The starting design was a 90-residue minibinder set against S-methyl-5'-thioadenosine phosphorylase from Caenorhabditis briggsae.

Target: MVKVGIIGGSGLEDPNILLNPTAISIDTPYGQPSDHLIQGTINGVECVLLARHGRKHDIMPGNVNYRANLWALYSLGVDVIIASTACGSLKEEVAPGHLLFPDSVFDRTNSRKATFFDGTFSGAPGVSHIQAHPTYNEKLRQVLISTAEKCKLVHHRTGFGVCIEGPRFSTKAESMVFKSWGASLVNMTMMPECILAKELGIPYATTALVTDYDCWKDEDQVTAASVMKVFAANVEKAKTLFIEAVAEIGKIDWSAEILQTKTAARQSIMISPDVEVEFLKVPKT

Starting binder: MIEKMRRQLQAVQGVDPPEMKRRSIEFLRTVREAVEEALAAGGVSEERRKRLEIRREDVPELIEFLSGDAPFDQMLLFHVLVRILDSYMR

Structure prediction before any mutation:
């Protein structure tokens, strides 16, 4: 029985989508998560929800303890993770109110602790040279995409984001350069979250919620109220998507996918093959 | 008027979401008064007049939005409020 982790970004800190929610406080070898985790069910599927920025949205992107967040989800038995992230768009056709399911990320962060394998915790020994491609789990991405189609949510099936350190937004020069690279999105929270999930061998995919056109496009005529309304509508779209996607995830046998992701993560570690890494063990078939 | 708006804008940060909404509405009401005064007084460039007319239209709409229960992002809201003040001052 699959257990689904949900990492709620901006606006989805307390989406009230879990039946019989129970708060759980977790300490990890990497420190404390952003908040207590909420365990409950969606359509009979066990879920664990975590507010990336905390319940009060008081943790800036660069201060989020991504390692503790992902470890806490792992320690509660999460098998797959879906996430949301608010994004600016770098392409005219990727409009505010659209969803996008990215398949890669260009990392422009510079101050974040981006690996479990840095000597902090003896249970993560050695050095991991994790493969960052594919960045997101393709099977999980396809579930999100097919769910968006079923729910008639306007979306884009592919594209990559630029993840900036923040908390400031891009300058116009930066925005124009990122656009020239062919990026669809800019945001502040795609990295290192996706890579940390890969190091844990947990299938992970995210949903980009488009809020604005960053600053490459002249938006002097865009009203302040319309920006806020798009954000609120995106939150409702994400709730709809997550509820329906969790139901579809619950119908799938993930055992082969989990075996593949745990195996790849173990193989990336530069240690003797005889050393077992507990969090990467796969149950005997 | 400008100094009052600057103090009000600074005051929206570092508080919980309901209080941020409340203080944002207070700030926006002051901006609305300032925009109406500036348009009534005249003597502004055509470009500034267009910006003020945009604010006259969208500030009340934003107040109405914030008076409801729709979810919002605090960082996005602050960014929007900063842009509104900058638009008025330019």
């Amino acid at each position: 029985m699959v257990k689904v982790g949900i990492i709620g970004g901006s606006g989805l800190e307390d989406p009230n989508i879990l039946l019989n929610p129970t708060a759980i406080s977790i300490d990890t070898p990497y420190g404390q998560p952003s908040d207590h985790l909420i365990q409950g069910t969606i359509n009979g599927v066990e879920c664990v929800l975590l507010a990336r920025h905390g319940r009060k949205h008081d943790i800036m992107p660069g201060n989020v303890n991504y390692r503790a967040n992902l470890w806490a989800l792992y320690s509660l038995g999460v098998d797959v993770i879906i996430a949301s992230t608010a994004c600016g768009s770098l392409k005219e056709e990727v409009a505010p109110g659209h969803l996008l399911f990215p398949d890669s990320v260009f990392d422009r962060t510079n101050s974040r602790k981006a690996t479990f394998f840095d000597g902090t915790f003896s249970g993560a020994p050695g050095v991991s040279h994790i493969q960052a491609h594919p960045t997101y789990n393709e099977k999980l991405r396809q579930v999100l995409i097919s769910t968006a189609e079923k729910c008639k949510l306007v979306h884009h099936r592919t594209g990559f984001g630029v993840c900036i350190e923040g908390p400031r937004f891009s300058t116009k020069a930066e925005s124009m350069v990122f656009k020239s690279w062919g990026a669809s999105l800019v945001n502040m929270t795609m990295m290192p979250e996706c890579i940390l999930a890969k190091e844990l061998g947990i299938p992970y995919a995210t949903t980009a919620l488009v809020t604005d056109y960053d600053c490459w496009k002249d938006e002097d005529q865009v009203t302040a109220a319309s920006v806020m309304k798009v954000f609120a509508a995106n939150v409702e779209k994400a709730k709809t998507l997550f509820i329906e996607a969790v139901a579809e995830i619950g119908k799938i046998d993930w055992s082969a996918e989990i075996l593949q992701t745990k195996t790849a993560a173990r193989q990336s570690i530069m240690i003797s093959p005889d050393v077992e890494v507990e969090f990467l063990k796969v149950p005997k078939t | 008027m400008i100094e009052k708006m600057r103090r009000q804008l600074q005051a929206v940060q570092g508080v919980d979401p309901p209080e941020m909404k409340r203080r944002s509405i207070e700030f926006l009401r002051t901006v609305r008064e300032a925009v109406e005064e500036a348009l009534a007084a005249g003597g502004v460039s055509e470009e500034r007049r267009k910006r003020l007319e945009i604010r006259r239209e969208d500030v009340p709409e934003l107040i109405e939005f914030l008076s409801g229960d729709a979810p919002f992002d605090q960082m996005l809201l602050f960014h929007v409020l900063v842009r509104i003040l900058d638009s008025y001052m330019r």

All structures and binding effects here were computed, not measured.

The binder's third and fourth helices and their connecting loop lay against a target helix spanning Ala224 to Glu236. Binder residues Leu62, Phe65, Phe72, Leu76 and Leu77 gathered around the target's Met228. Nearby, the binder's Asp58, Glu61 and Asp73 made polar contacts with the target's Ala224, Lys229 and His57, respectively. Each mutant was built on the current lead, the best design so far.

The first mutant combined Asp58 to Leu with Leu77 to Arg. The aspartate had touched the target's Thr223 and hydrogen-bonded to its Ala224 backbone, while the leucine had rested on Met228. The pair was predicted to be a large setback. No reliable binding pose emerged. Losing a hydrogen bond and placing a charge among hydrophobic residues could each have been responsible.

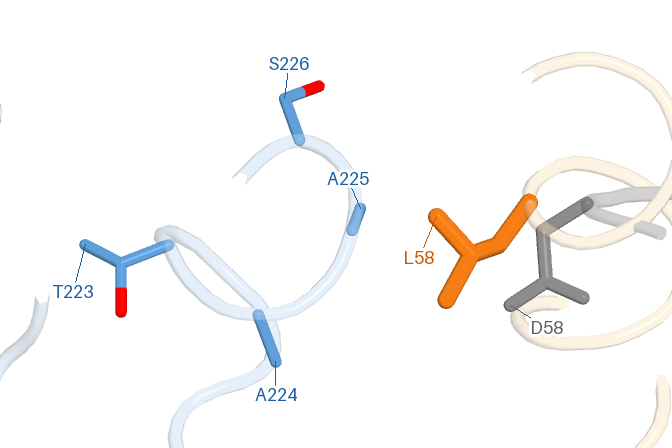
Asp58 to Leu near target Thr223 to Ser226, with the old side chain gray, the new one orange and target residues blue. The close-ups each come from a single predicted structure, whose polar contacts are dashed; only those that persist from model to model count as bonds in the text.

Next came Glu61 to Ile with Phe65 to Trp. Glu61 had touched the target's Ala225 and formed a salt bridge with Lys229, and Phe65 had covered target Met228, Lys229 and Ala232. Judged against the current lead, this mutant's predicted hold was far looser. It could not be placed with confidence. Isoleucine cannot form the bridge, and tryptophan may have been too bulky.

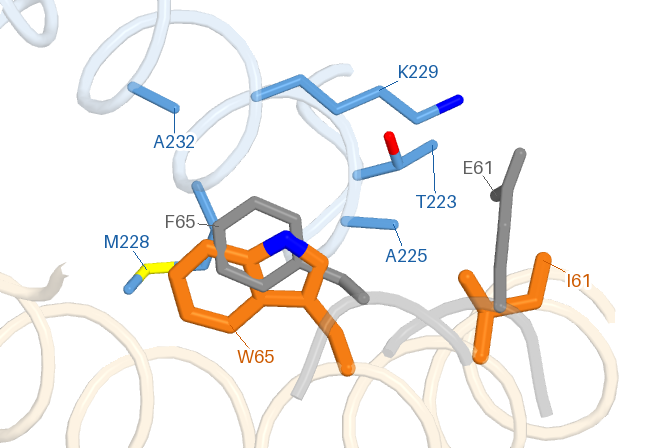
Phe65 to Trp and Glu61 to Ile, with target Ala225, Met228, Lys229 and Ala232.

Phe72 to Asn was paired with Met75 to Arg. Phe72, in the loop, had leaned on the target's Met228, while Met75, in the fourth helix, had no steady partner. These edits yielded a binder predicted to be looser. Arg75 hydrogen-bonded to the target's His57, but Asn72 only grazed Met228 and Phe231, and binder Leu77 lost Met228. The weakened hydrophobic cluster probably outweighed the new bond.

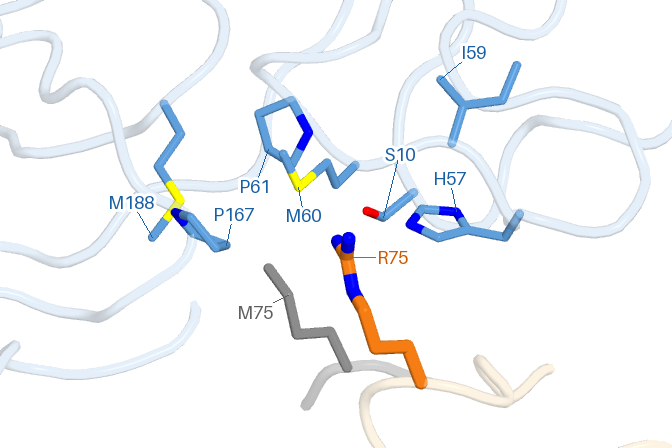
Met75 to Arg, with target residues including Ser10, His57 and Ile59.

Another mutant joined Pro17 to Trp, where the second helix brushed the target's Lys56, with Glu61 to Met, at the contact with target Ala225 and Lys229. The computed result was a large setback. No trustworthy pose was found. The missing negative charge was a plausible cause, though the tryptophan could not be excluded.

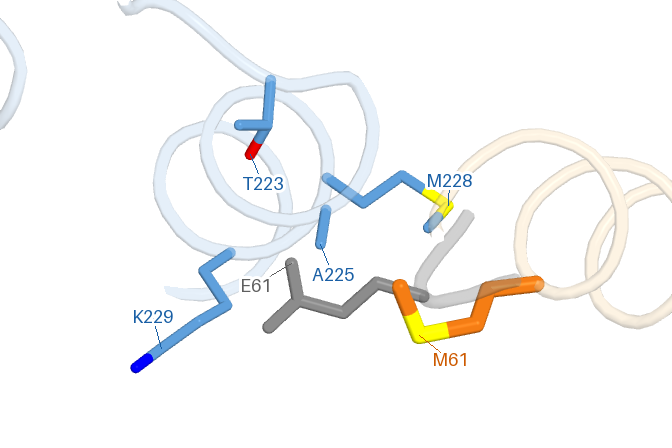
Glu61 to Met, with target Thr223, Ala225, Met228 and Lys229.

Lys50 to Arg changed a third-helix residue with no lasting target contact. Against the current lead, the modelled hold was neither firmer nor looser. Arg50 just reached the target's Gln221, apparently too little to matter, and the edit was dropped.

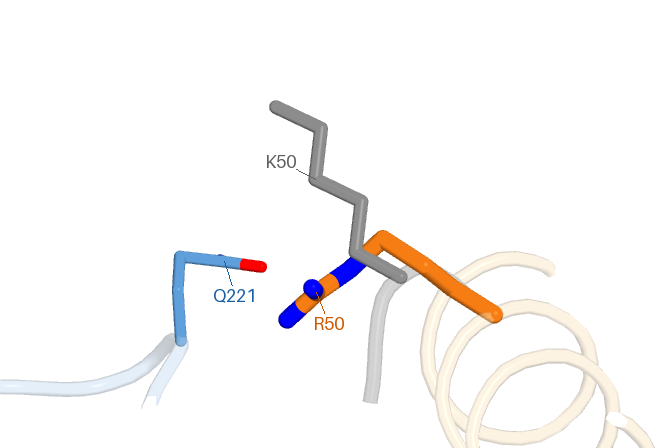
Lys50 to Arg, with target Gln221.

Gln74 to Lys altered the start of the fourth helix, where glutamine had skimmed the target's Lys56 and His57. It yielded a binder predicted to be about equivalent to the current lead, and was not kept. Lysine skimmed the same residues, seemingly without a partner for its charge.

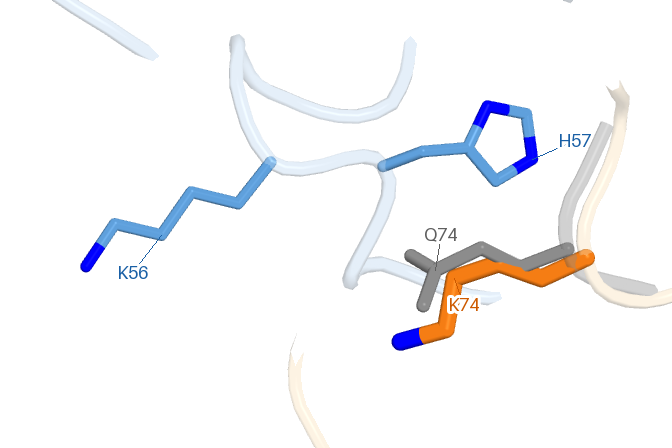
Gln74 to Lys, with target Lys56 and His57.

Arg55 to Leu replaced a third-helix residue in faint contact with the target's Val222. It was predicted to be an improvement and became the current lead. Leu55 made no steady contact itself, but binder Asp58 now also packed against the target's Ala224 and hydrogen-bonded to the Ala225 backbone. The benefit was probably indirect, through better seating of that aspartate.

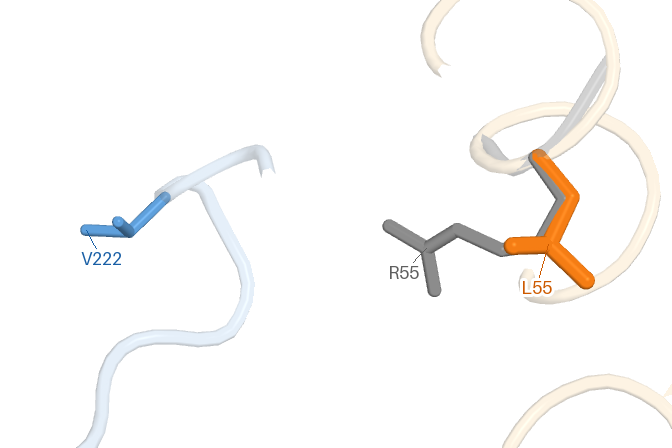
Arg55 to Leu, with target Val222.

Glu61 to Arg reversed the charge of the residue bridging to the target's Lys229. Judged against the new lead, the predicted hold was far looser. Arg61 merely brushed the target's Ala225. This single edit pointed to the salt bridge as important, consistent with both earlier mutants that removed Glu61.

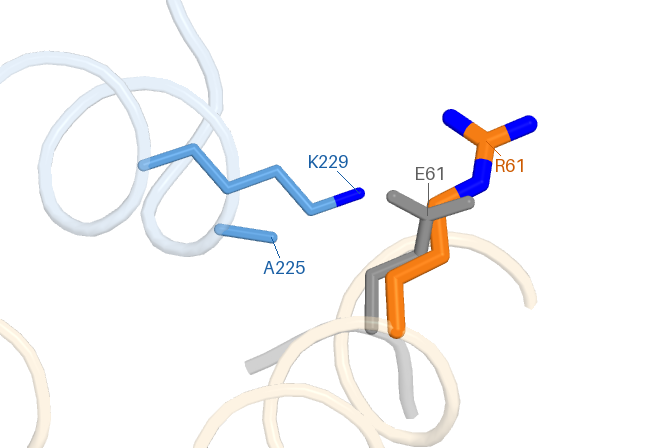
Glu61 to Arg, with target Ala225 and Lys229.

Ser87 to Lys lengthened a residue late in the fourth helix that had no regular target contact. The resulting binder was predicted to match the current lead, which stayed in place. Lys87 hydrogen-bonded to the backbone of the target's Asp220, but such a peripheral bond may gain little over bonding to water.

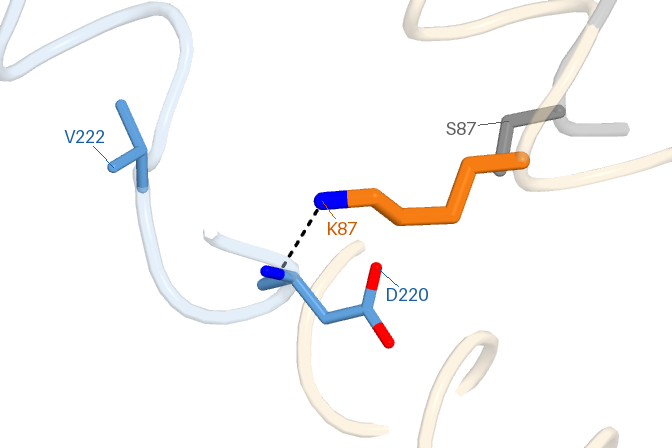
Ser87 to Lys, with target Asp220 and Val222.

Asp58 to Thr changed the binder residue that touched the target's Thr223 and Ala224 and bonded to the backbones of Ala224 and Ala225. The prediction was a large setback, and the mutant had no dependable pose. Backbone NH groups at the start of a helix suit a carboxylate, which neutral threonine probably could not replace.

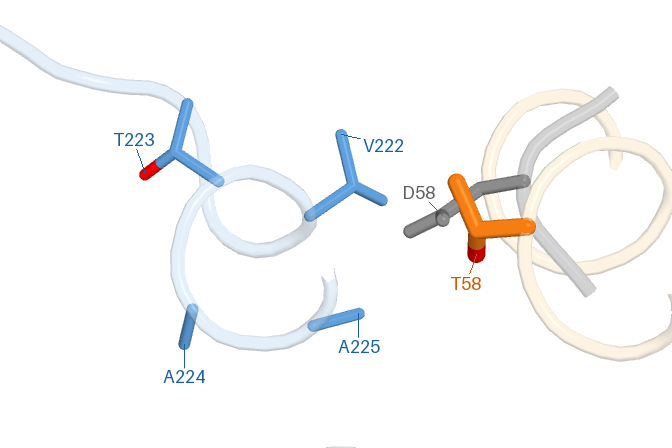
Asp58 to Thr, with target Val222 to Ala225.

Leu62 to Met came with Met75 to His. Leu62, in the third helix, had contacted the target's Ala225 and Met228, while Met75 lacked a stable partner. This mutant's modelled hold was firmer than the current lead's, and both edits were carried forward. Met62 kept those contacts and added target Ala224, and His75 lay against target His57 and hydrogen-bonded to its backbone. Either edit, or both, could have supplied the gain.

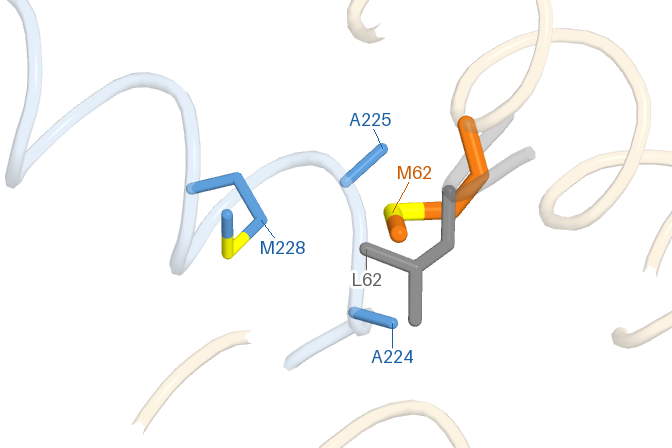
Leu62 to Met, with target Ala224, Ala225 and Met228.

Gln74 to Lys was then tried on this lead, where glutamine only grazed the target's Lys56. It yielded a binder predicted to be tighter and was kept. Lys74 hydrogen-bonded to the Lys56 backbone and formed a salt bridge with the target's own Asp58. Binder Asp73 regained its bond to target His57, though it also neared the like-charged Glu13. The intervening edits, perhaps neighboring His75, may have positioned a lysine that had earlier made no difference.

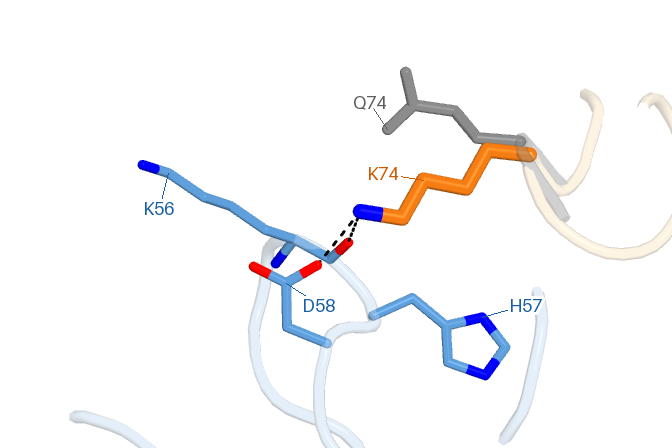
Gln74 to Lys, with target Lys56, His57 and Asp58.

Lys74 to Tyr put an aromatic ring in place of that link to target Lys56 and Asp58. It was predicted to be a large setback. Tyr74 rested on the target's Lys56 and His57 but made neither polar bond. Packing apparently could not compensate, even with binder Asp73 no longer close to target Glu13.

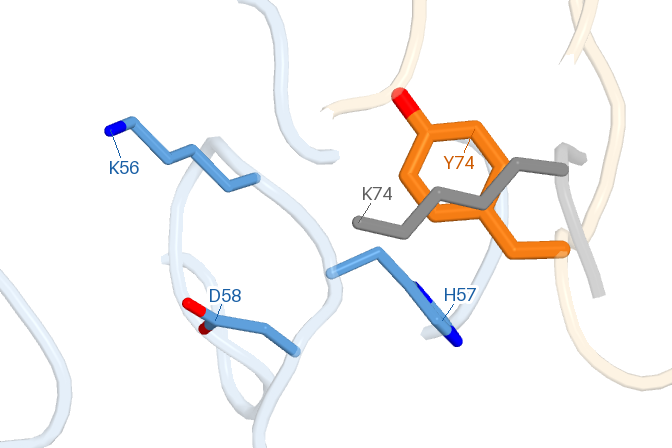
Lys74 to Tyr, with target Lys56, His57 and Asp58.

The binder's Asp58 to Glu was combined with Asp73 to Thr. The former aspartate had engaged target Thr223 to Ala225, and the latter had bonded to target His57 and touched Phe231, close to Glu13. Against the current lead, the expected hold was far looser. Glu58 kept the Ala224 bond but lost the one to Ala225, and Thr73 touched target Ser10, His57 and Phe231 without hydrogen bonding. Binder Lys74 also lost its salt bridge, and His75 let go of His57. Both polar patches seemed disturbed, though the edits' effects could not be separated.

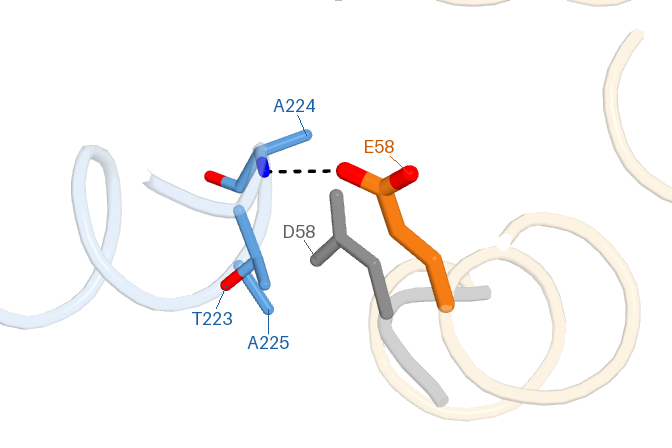
Asp58 to Glu, with target Thr223, Ala224 and Ala225.

Leu76 to Met and Val80 to Tyr changed the fourth helix. Both old residues had touched the target's Val227 and Met228, with Leu76 also reaching Phe231 and Val80 reaching Ala224. The pair was computed to be a large setback. Met76 kept its partners, but Tyr80 lost Met228 and binder Ile84 lost Ala224. Tyrosine may have been too large, although it was not tested alone.

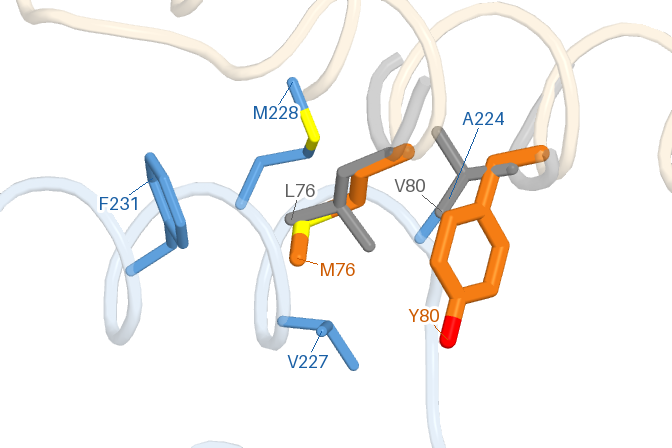
Leu76 to Met and Val80 to Tyr, with target Ala224, Val227, Met228 and Phe231.

The best design carried Arg55 to Leu, Leu62 to Met, Gln74 to Lys and Met75 to His. It had a confidently modelled interface and was predicted to bind far better than the start.

Final binder: MIEKMRRQLQAVQGVDPPEMKRRSIEFLRTVREAVEEALAAGGVSEERRKRLEILREDVPEMIEFLSGDAPFDKHLLFHVLVRILDSYMR

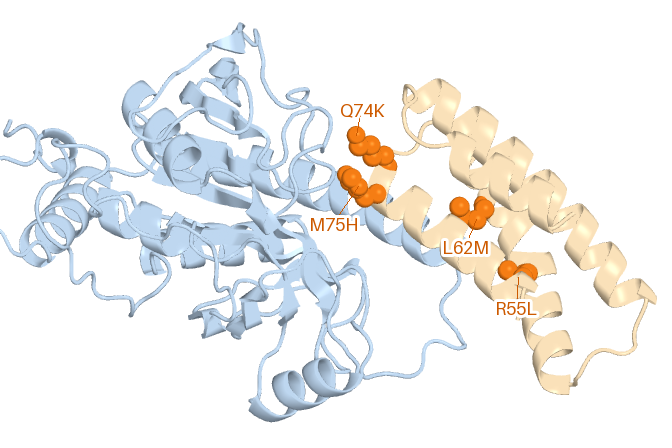
The final complex, with the target pale blue, the binder pale orange and the changed side chains as orange spheres.

Against this target, the predictions favored a hydrophobic cluster around its Met228, supplied by binder Met62, Phe65, Phe72, Leu76, Leu77 and Val80. Mutants that included a charged, polar or much bulkier residue there fared worse, though each carried a second edit. Beside the cluster, they favored aspartate at binder position 58 for the backbone at the start of the target helix, leucine over arginine at 55, and glutamate at 61 opposite Lys229. At the target's Lys56 to Asp58 loop, they favored binder Asp73, Lys74 and His75 together. Peripheral edits at 50 and 87 added nothing clear, and the changes to avoid were those that gave up either salt bridge or the backbone bonds of binder Asp58.